Client: The target is a 3'-5' exonuclease from Acinetobacter bereziniae.

Target sequence: MNRLMLDFETLSLDECPVILSIGAVVFNENGFLECLSEKIDQQSCLNIGCTIGQDVIDWWDKQSDAAKTAAFGGTTNIGYAMGMLVELYNRHECQEIWSKGSLNDILWANNILKKCGLVKPWKFSREMCFRTFLKYSPKVEFTPEGEAHNALDDAINQAKHFIHIKQALLFKNEVLT

Starting binder: MKIKKTEHGGNVTFKIEDEKGREFMLFYNPSFPKDVKYYSLFGDSLEIPGEEIKDAEEALEKAIEIIKKY

Backbone model:
């Protein structure tokens, strides 16, 4: 089963935020198939009615220069990037979309897709929360790699963590049967 | 001009590369027949003129006309 893990970096926590960067990875039980990493032109988000929150700006002001460099300075149009995301999901025939807060990143993706004139390719019953999955899964040792607040690195780390948990669950089922 | 059409779940996507090497995406879905847009990879969104775009082929024809002037 192919799945997509999504991570955004944003300038708002509202329903339709300005997107700074998009990280996505398609993966299955065997590993990774394809990644997407785009840093977004903020004006392209503003032009479709996306919002900026002062509380999020204040939070970014406190972050390191490395974190800001990883997220800011993008030039890719949001509509083009969302098209790339839809094409990625469809090309690999993904059966689920995942994020570490499905009520955030997936909701944001759904709202932005609508503003771009796209219908989301994933069914609402296939919108999955990695945070909830972690809570009810076996605890496994996992060390994240790469830069914090890099959207692709965060998505990759979440997908690696998912695979480790799934392998632990399969091993327990094998022993019991 | 190079054009690749894909269809999935009611979404029609055109990837367009013009003779200058500029890249665009045009999306059409019958659920959004108004305010149809195309997106330049490194530019802004541009509206397809018309009150309601009846199908993906009309959207593409109008987008090509604009891109050739752009």
């Amino acid at each position: 089963m192919n799945r997509l893990m999504l991570d955004f970096e944003t300038l708002s926590l509202d329903e339709c935020p300005v997107i700074l960067s998009i990280g996505a990875v398609v993966f299955n039980e065997n590993g990774f198939l394809e990644c997407l990493s785009e840093k977004i032109d903020q004006q392209s988000c503003l032009n479709i009615g996306c919002t900026i929150g002062q509380d999020v700006i204040d939070w970014w002001d406190k972050q390191s220069d490395a974190a800001k460099t990883a997220a800011f300075g993008g030039t890719t149009n949001i509509g083009y990037a969302m098209g790339m995301l839809v094409e990625l999901y469809n090309r690999h025939e993904c059966q689920e979309i995942w994020s570490k807060g499905s009520l955030n990143d997936i909701l944001w993706a759904n709202n932005i897709l609508k503003k771009c004139g796209l219908v989301k390719p994933w069914k609402f019953s296939r919108e999955m929360c990695f945070r909830t999955f972690l809570k009810y899964s076996p605890k496994v040792e996992f060390t994240p790699e790469g830069e914090a607040h890099n959207a692709l690195d965060d998505a990759i780390n979440q997908a690696k963590h998912f695979i480790h948990i799934k392998q632990a669950l399969l091993f327990k089922n094998e022993v019991l049967t | 001009m190079k054009i690749k059409k894909t269809e999935h779940g009611g979404n029609v996507t055109f990837k367009i590369e013009d003779e200058k090497g500029r890249e665009f995406m045009l999306f059409y879905n019958p659920s959004f027949p108004k305010d149809v847009k195309y997106y330049s990879l490194f530019g802004d969104s541009l509206e397809i003129p018309g009150e309601e775009i009846k199908d993906a082929e009309e959207a593409l024809e109008k987008a090509i006309e604009i891109i050739k002037k752009y």

Consultant: All structures and outcomes here are predicted rather than measured, so real binding may differ.

Client: The first trial puts methionine in place of the binder's Phe27 and leucine in place of its Lys37. What happens?

Consultant: Phe27 rests on target Gly79, Gly83 and Leu118, while Lys37 grazes target Lys115. The variant ranks far worse, with no reliable placement. A flat ring may suit that glycine-lined surface, but either change could be responsible.

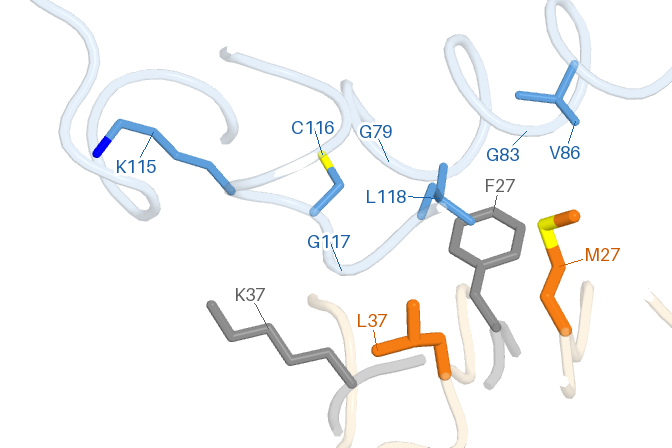
Met27 and Leu37 near target Gly83, Lys115 and Leu118, with old side chains gray, new ones orange and target residues blue. In every panel, a dashed line is a polar contact in that particular model; a bond that most other predictions lack is treated as absent in the text.

Client: What about glutamine in place of Phe32?

Consultant: That loop residue lies against target Gly117 and Val119. The design ranks about level with its parent, the best so far, which stays. Gln32 only brushes Val119, and binder Asn11 loses its hydrogen bond there, so these contacts seem dispensable.

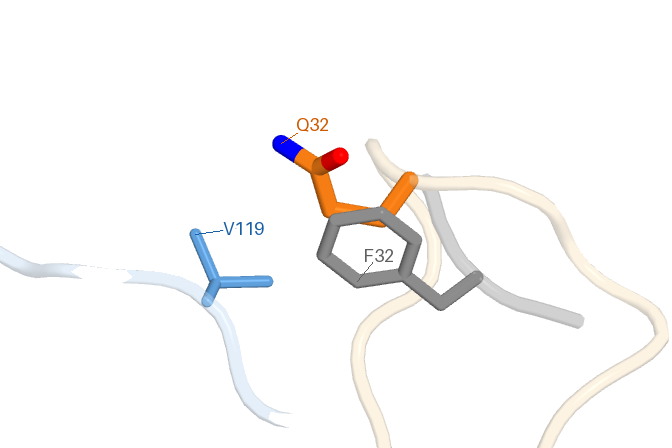
Gln32 by target Val119, with the old binder laid onto the new pose.

Client: And proline in place of Phe42?

Consultant: Phe42, in another loop, leans on target Thr75. This scores far below the parent and cannot be confidently positioned. Proline's rigid ring may distort the flanking binder residues, 41 and 43, whose backbones bond to target Asn77.

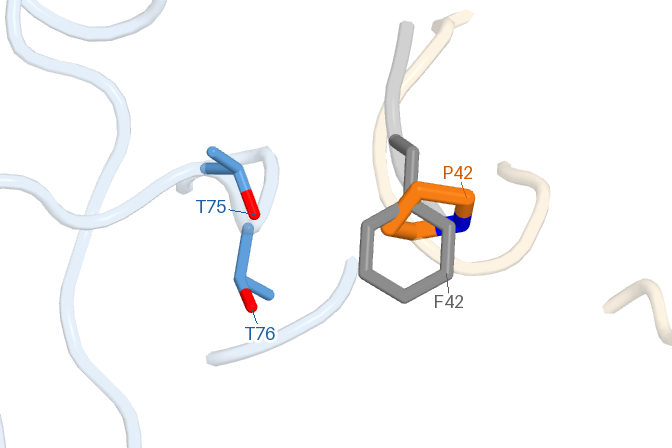
Pro42 near target Thr75 and Thr76.

Client: Histidine in place of Phe32?

Consultant: This again replaces the ring touching target Gly117 and Val119. It ranks worse, and its pose is uncertain. Since glutamine is tolerated, simply losing phenylalanine does not explain it.

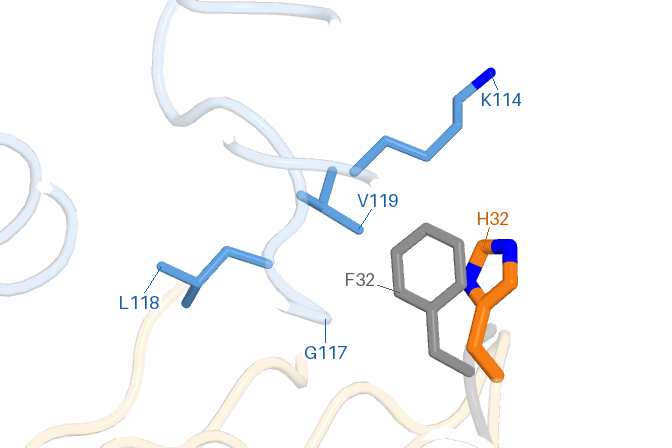
His32 near target Gly117 and Val119, with the variant laid onto the parent's pose.

Client: How does phenylalanine in place of Gly43 fare?

Consultant: Gly43, on the binder's fifth strand, hydrogen-bonds through its backbone to target Asn77. The change ranks far worse and yields no dependable pose. The backbone may need a shape that glycine adopts most easily.

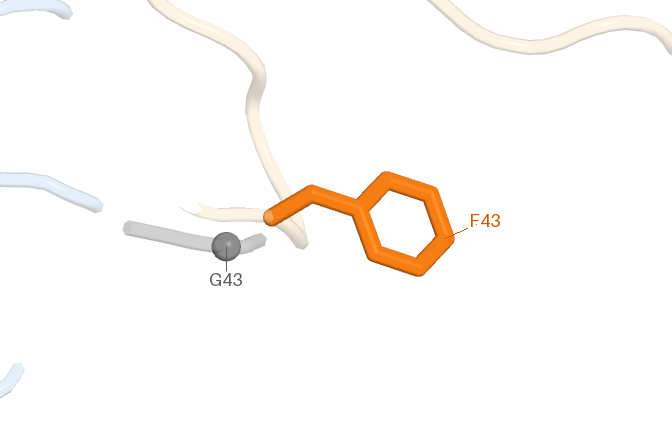
Phe43, with no target residue close enough to draw.

Client: Suppose we have tyrosine in place of His8 and proline in place of Phe42?

Consultant: His8, on the first strand, touches and hydrogen-bonds to target Asn90; Phe42 meets target Thr75. Together they score far below the parent, without a settled pose. Proline does that alone, so we learn little about tyrosine.

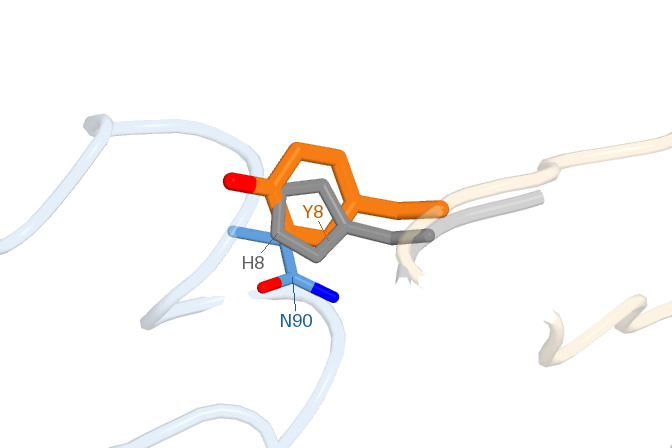
Tyr8 beside target Asn90.

Client: And tyrosine in place of His8 with lysine in place of Leu41?

Consultant: His8 bonds to target Asn90. Leu41, in a loop, rests on target Tyr80 and pairs backbones with target Asn77. This design ranks far better and becomes the parent. Tyr8 lies against Asn90 without the hydrogen bond, Lys41 keeps both of leucine's contacts, and a few others lapse. Lysine's positive charge may suit the nearby target Glu38, though no steady contact appears and neither change is isolated.

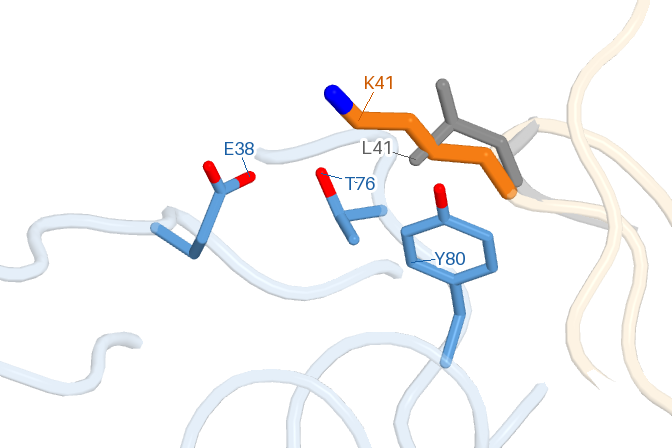
Lys41 with target Glu38, Thr76 and Tyr80.

Client: Next, glutamine in place of Ser40 and alanine in place of Lys41?

Consultant: Ser40 skims target Asn77 and Tyr80, both of which Lys41 engages. The pair scores far below the parent. Those contacts persist, and binder Phe32 and Phe42 even gain some. Losing lysine's length and charge could matter, but so could the larger residue at 40.

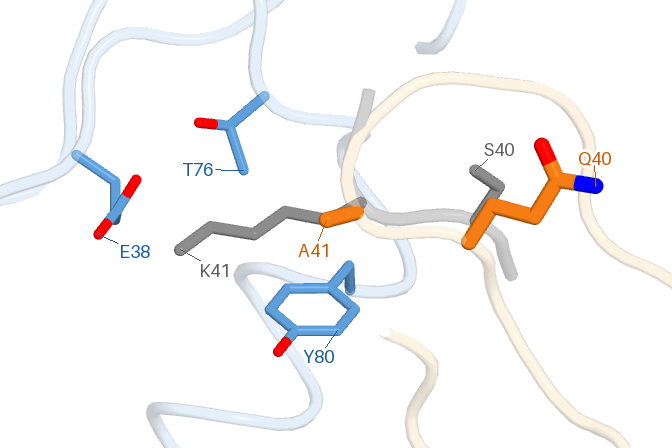
Ala41 and Gln40 near target Glu38, Thr76 and Tyr80.

Client: What of glutamine in place of Met25 and leucine in place of Phe27?

Consultant: Both sit on the third strand, Met25 covering target Tyr80, Gly83 and Met84, and Phe27 covering target Gly83 and Leu118. The result ranks worse. Gln25 trades packing on Met84 for a bond to its backbone, Leu27 also reaches target Val86, and binder Glu23 lets go of Tyr80. This largely nonpolar patch probably prefers the original pair.

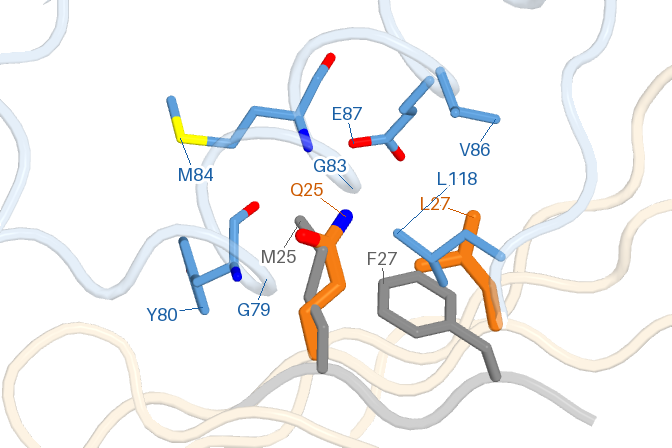
Gln25 and Leu27 against target Tyr80, Gly83, Met84 and Leu118.

Client: Valine in place of Glu47?

Consultant: Glu47, on the fifth strand, has no lasting contact with the target. The variant scores above the parent and replaces it. Val47 makes no steady contact either, so any reason is indirect: valine favors strands and may stabilize the sheet.

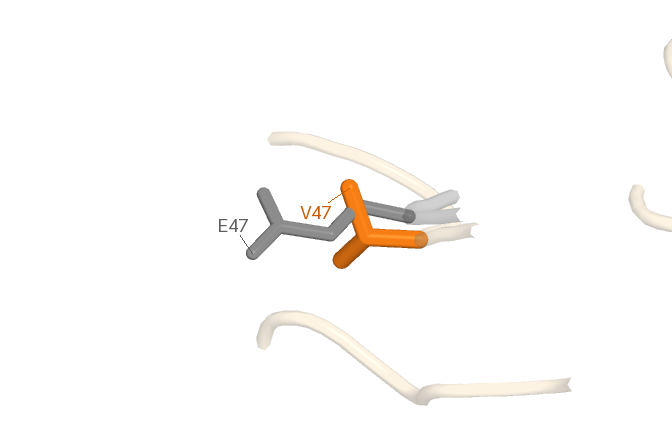
Val47, with no target residue within drawing range.

Client: Glutamate in place of Gly43?

Consultant: Gly43 still offers its backbone to target Asn77. Glutamate ranks far worse. That bond survives, but binder Thr13 loses one to target Glu87. As with phenylalanine, a side chain here may strain the backbone.

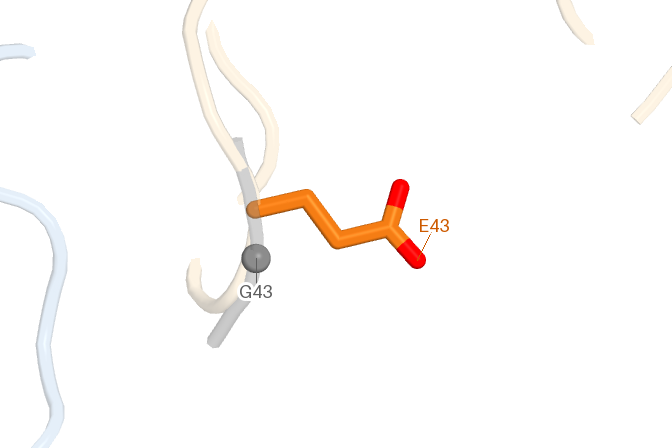
Glu43, with no target residue near enough to show.

Client: How about leucine in place of Tyr8 and glutamate in place of Asp44?

Consultant: Tyr8 lies on target Asn90, and Asp44 scarcely reaches target Asn77. This combination scores far below the parent. The new residues touch the same partners, yet binder Thr6 and Thr13 both lose their hydrogen bonds to target Glu87. The sheet may sit differently, through either change.

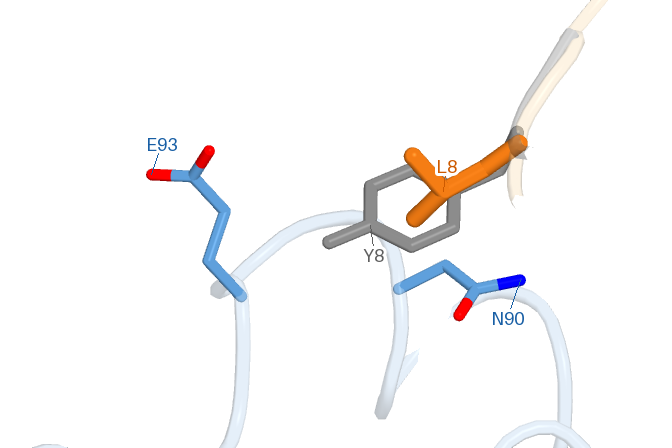
Leu8 near target Asn90 and Glu93.

Client: Serine in place of Phe24, with isoleucine in place of Met25?

Consultant: Phe24 only grazes target Tyr80, whereas Met25 spans target Tyr80, Gly83 and Met84. The design ranks worse. Ile25 keeps those partners and binder Thr6 gains packing, but the binder loses hydrogen bonds to target Glu87 and Lys115 and a contact with Val119. Phe24 may support the binder's own fold, or branched isoleucine may fit less well.

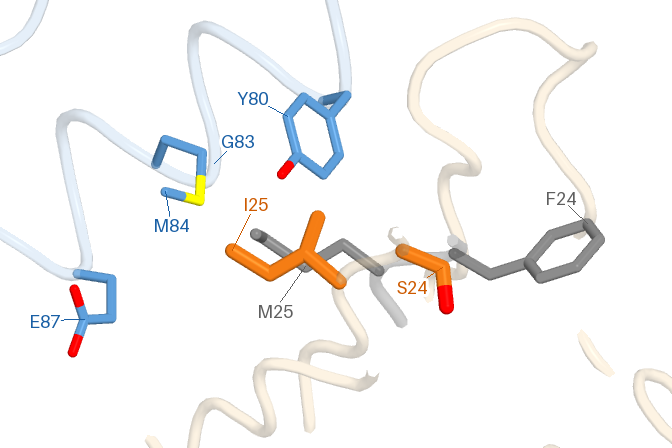
Ile25 and Ser24 near target Tyr80, Gly83 and Met84.

Client: And lysine in place of Met25 alongside tyrosine in place of Lys41?

Consultant: Both old residues press on target Tyr80. The variant lands far below the parent in score, with no trustworthy pose. Burying a charge at 25 is plausibly costly, as is removing one at 41.

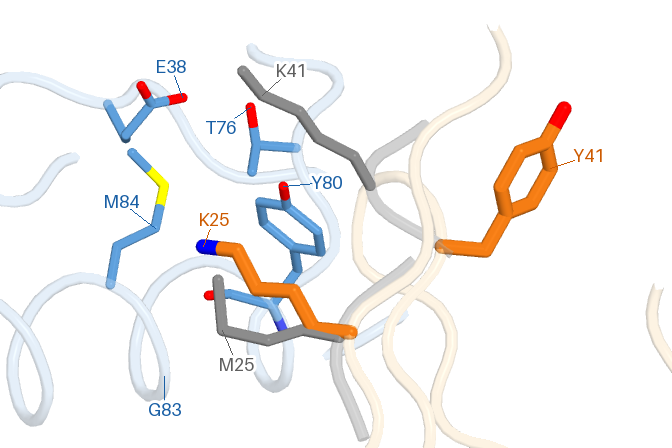
Tyr41 and Lys25 around target Tyr80 and Met84, with the variant laid onto the parent's pose.

Client: What does leucine in place of Tyr39 do?

Consultant: Tyr39, on the fourth strand, contacts target Asn77, Gly79, Tyr80 and Cys116, and hydrogen-bonds to the Cys116 backbone. Leucine ranks far worse. It keeps Gly79 and Tyr80 and adds target Leu118, but loses Asn77 and Cys116. Bonds to target Glu87 and Lys115 also go, and binder Lys15 approaches the like-charged target Arg91. Tyrosine's reach and hydroxyl likely hold the binder in position.

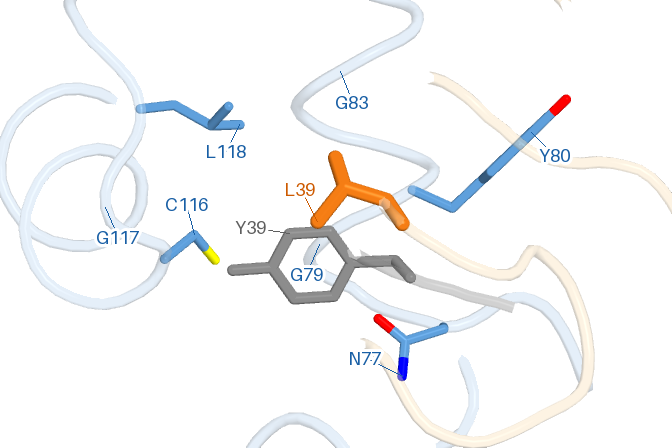
Leu39 among target Asn77, Gly79, Tyr80, Cys116 and Leu118.

Client: Histidine in place of Ser45?

Consultant: Ser45, on the fifth strand, hydrogen-bonds to target Asn77. The change scores far below the parent. His45 hardly meets Asn77, and binder Lys37 loses its bond to the target Lys115 backbone. A small hydroxyl seems to fit where a ring cannot make the same bond.

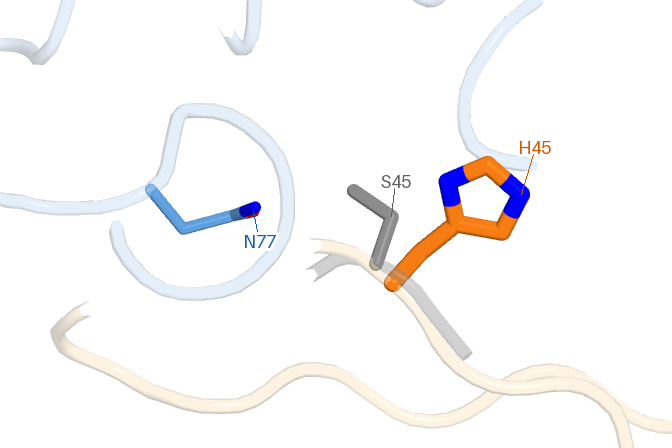
His45 beside target Asn77.

Client: And methionine in place of Lys41?

Consultant: Lys41 lies along target Tyr80 and pairs backbones with target Asn77. Methionine ranks far worse, leaving the pose unresolved. It is similarly long but neutral, which suggests that lysine's charged tip matters.

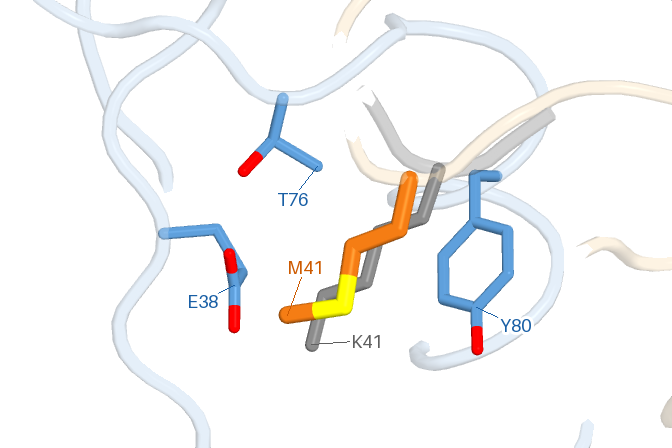
Met41 near target Glu38, Thr76 and Tyr80.

Client: Which design is best overall?

Consultant: The one carrying Tyr8, Lys41 and Val47. It ranks far better than the start, with a confidently predicted interface.

Its sequence is: MKIKKTEYGGNVTFKIEDEKGREFMLFYNPSFPKDVKYYSKFGDSLVIPGEEIKDAEEALEKAIEIIKKY

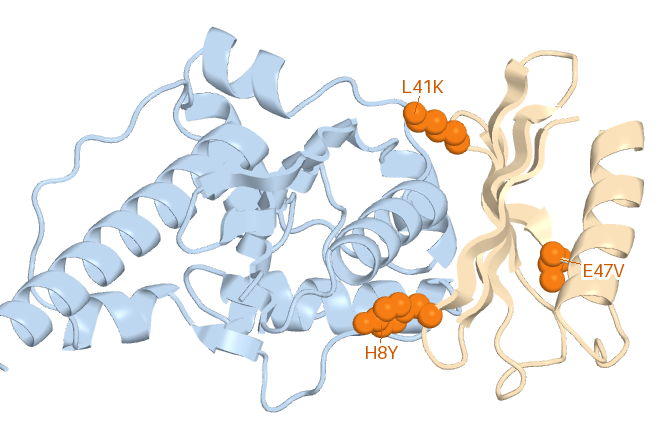
The whole final complex, target pale blue and binder pale orange, with side chains that differ from the start as orange spheres.

Client: So what does this target want from a binder?

Consultant: The predictions favor a sheet laid across the target helix bearing Tyr80, Gly83 and Met84, covered by the binder's nonpolar Met25 and aromatic Phe27. Binder Tyr39 supplies a ring and a hydroxyl that reaches target Cys116. Target Asn77 takes hydrogen bonds from the binder backbone at 41 and 43 and from Ser45, with positively charged lysine preferred at 41, glycine at 43 and a small hydroxyl at 45.

Farther along the helix, binder Thr6 and Thr13 bond to target Glu87 and Tyr8 rests on target Asn90, though tyrosine's own benefit is unproven. Away from the interface, valine outranks glutamate at binder position 47.

The predictions argue against proline at binder position 42, bulky or acidic residues at 43, leucine at 39, histidine at 32 or 45, and giving up Lys41. Polar residues at 25 also look unfavorable, although they appear only alongside other changes.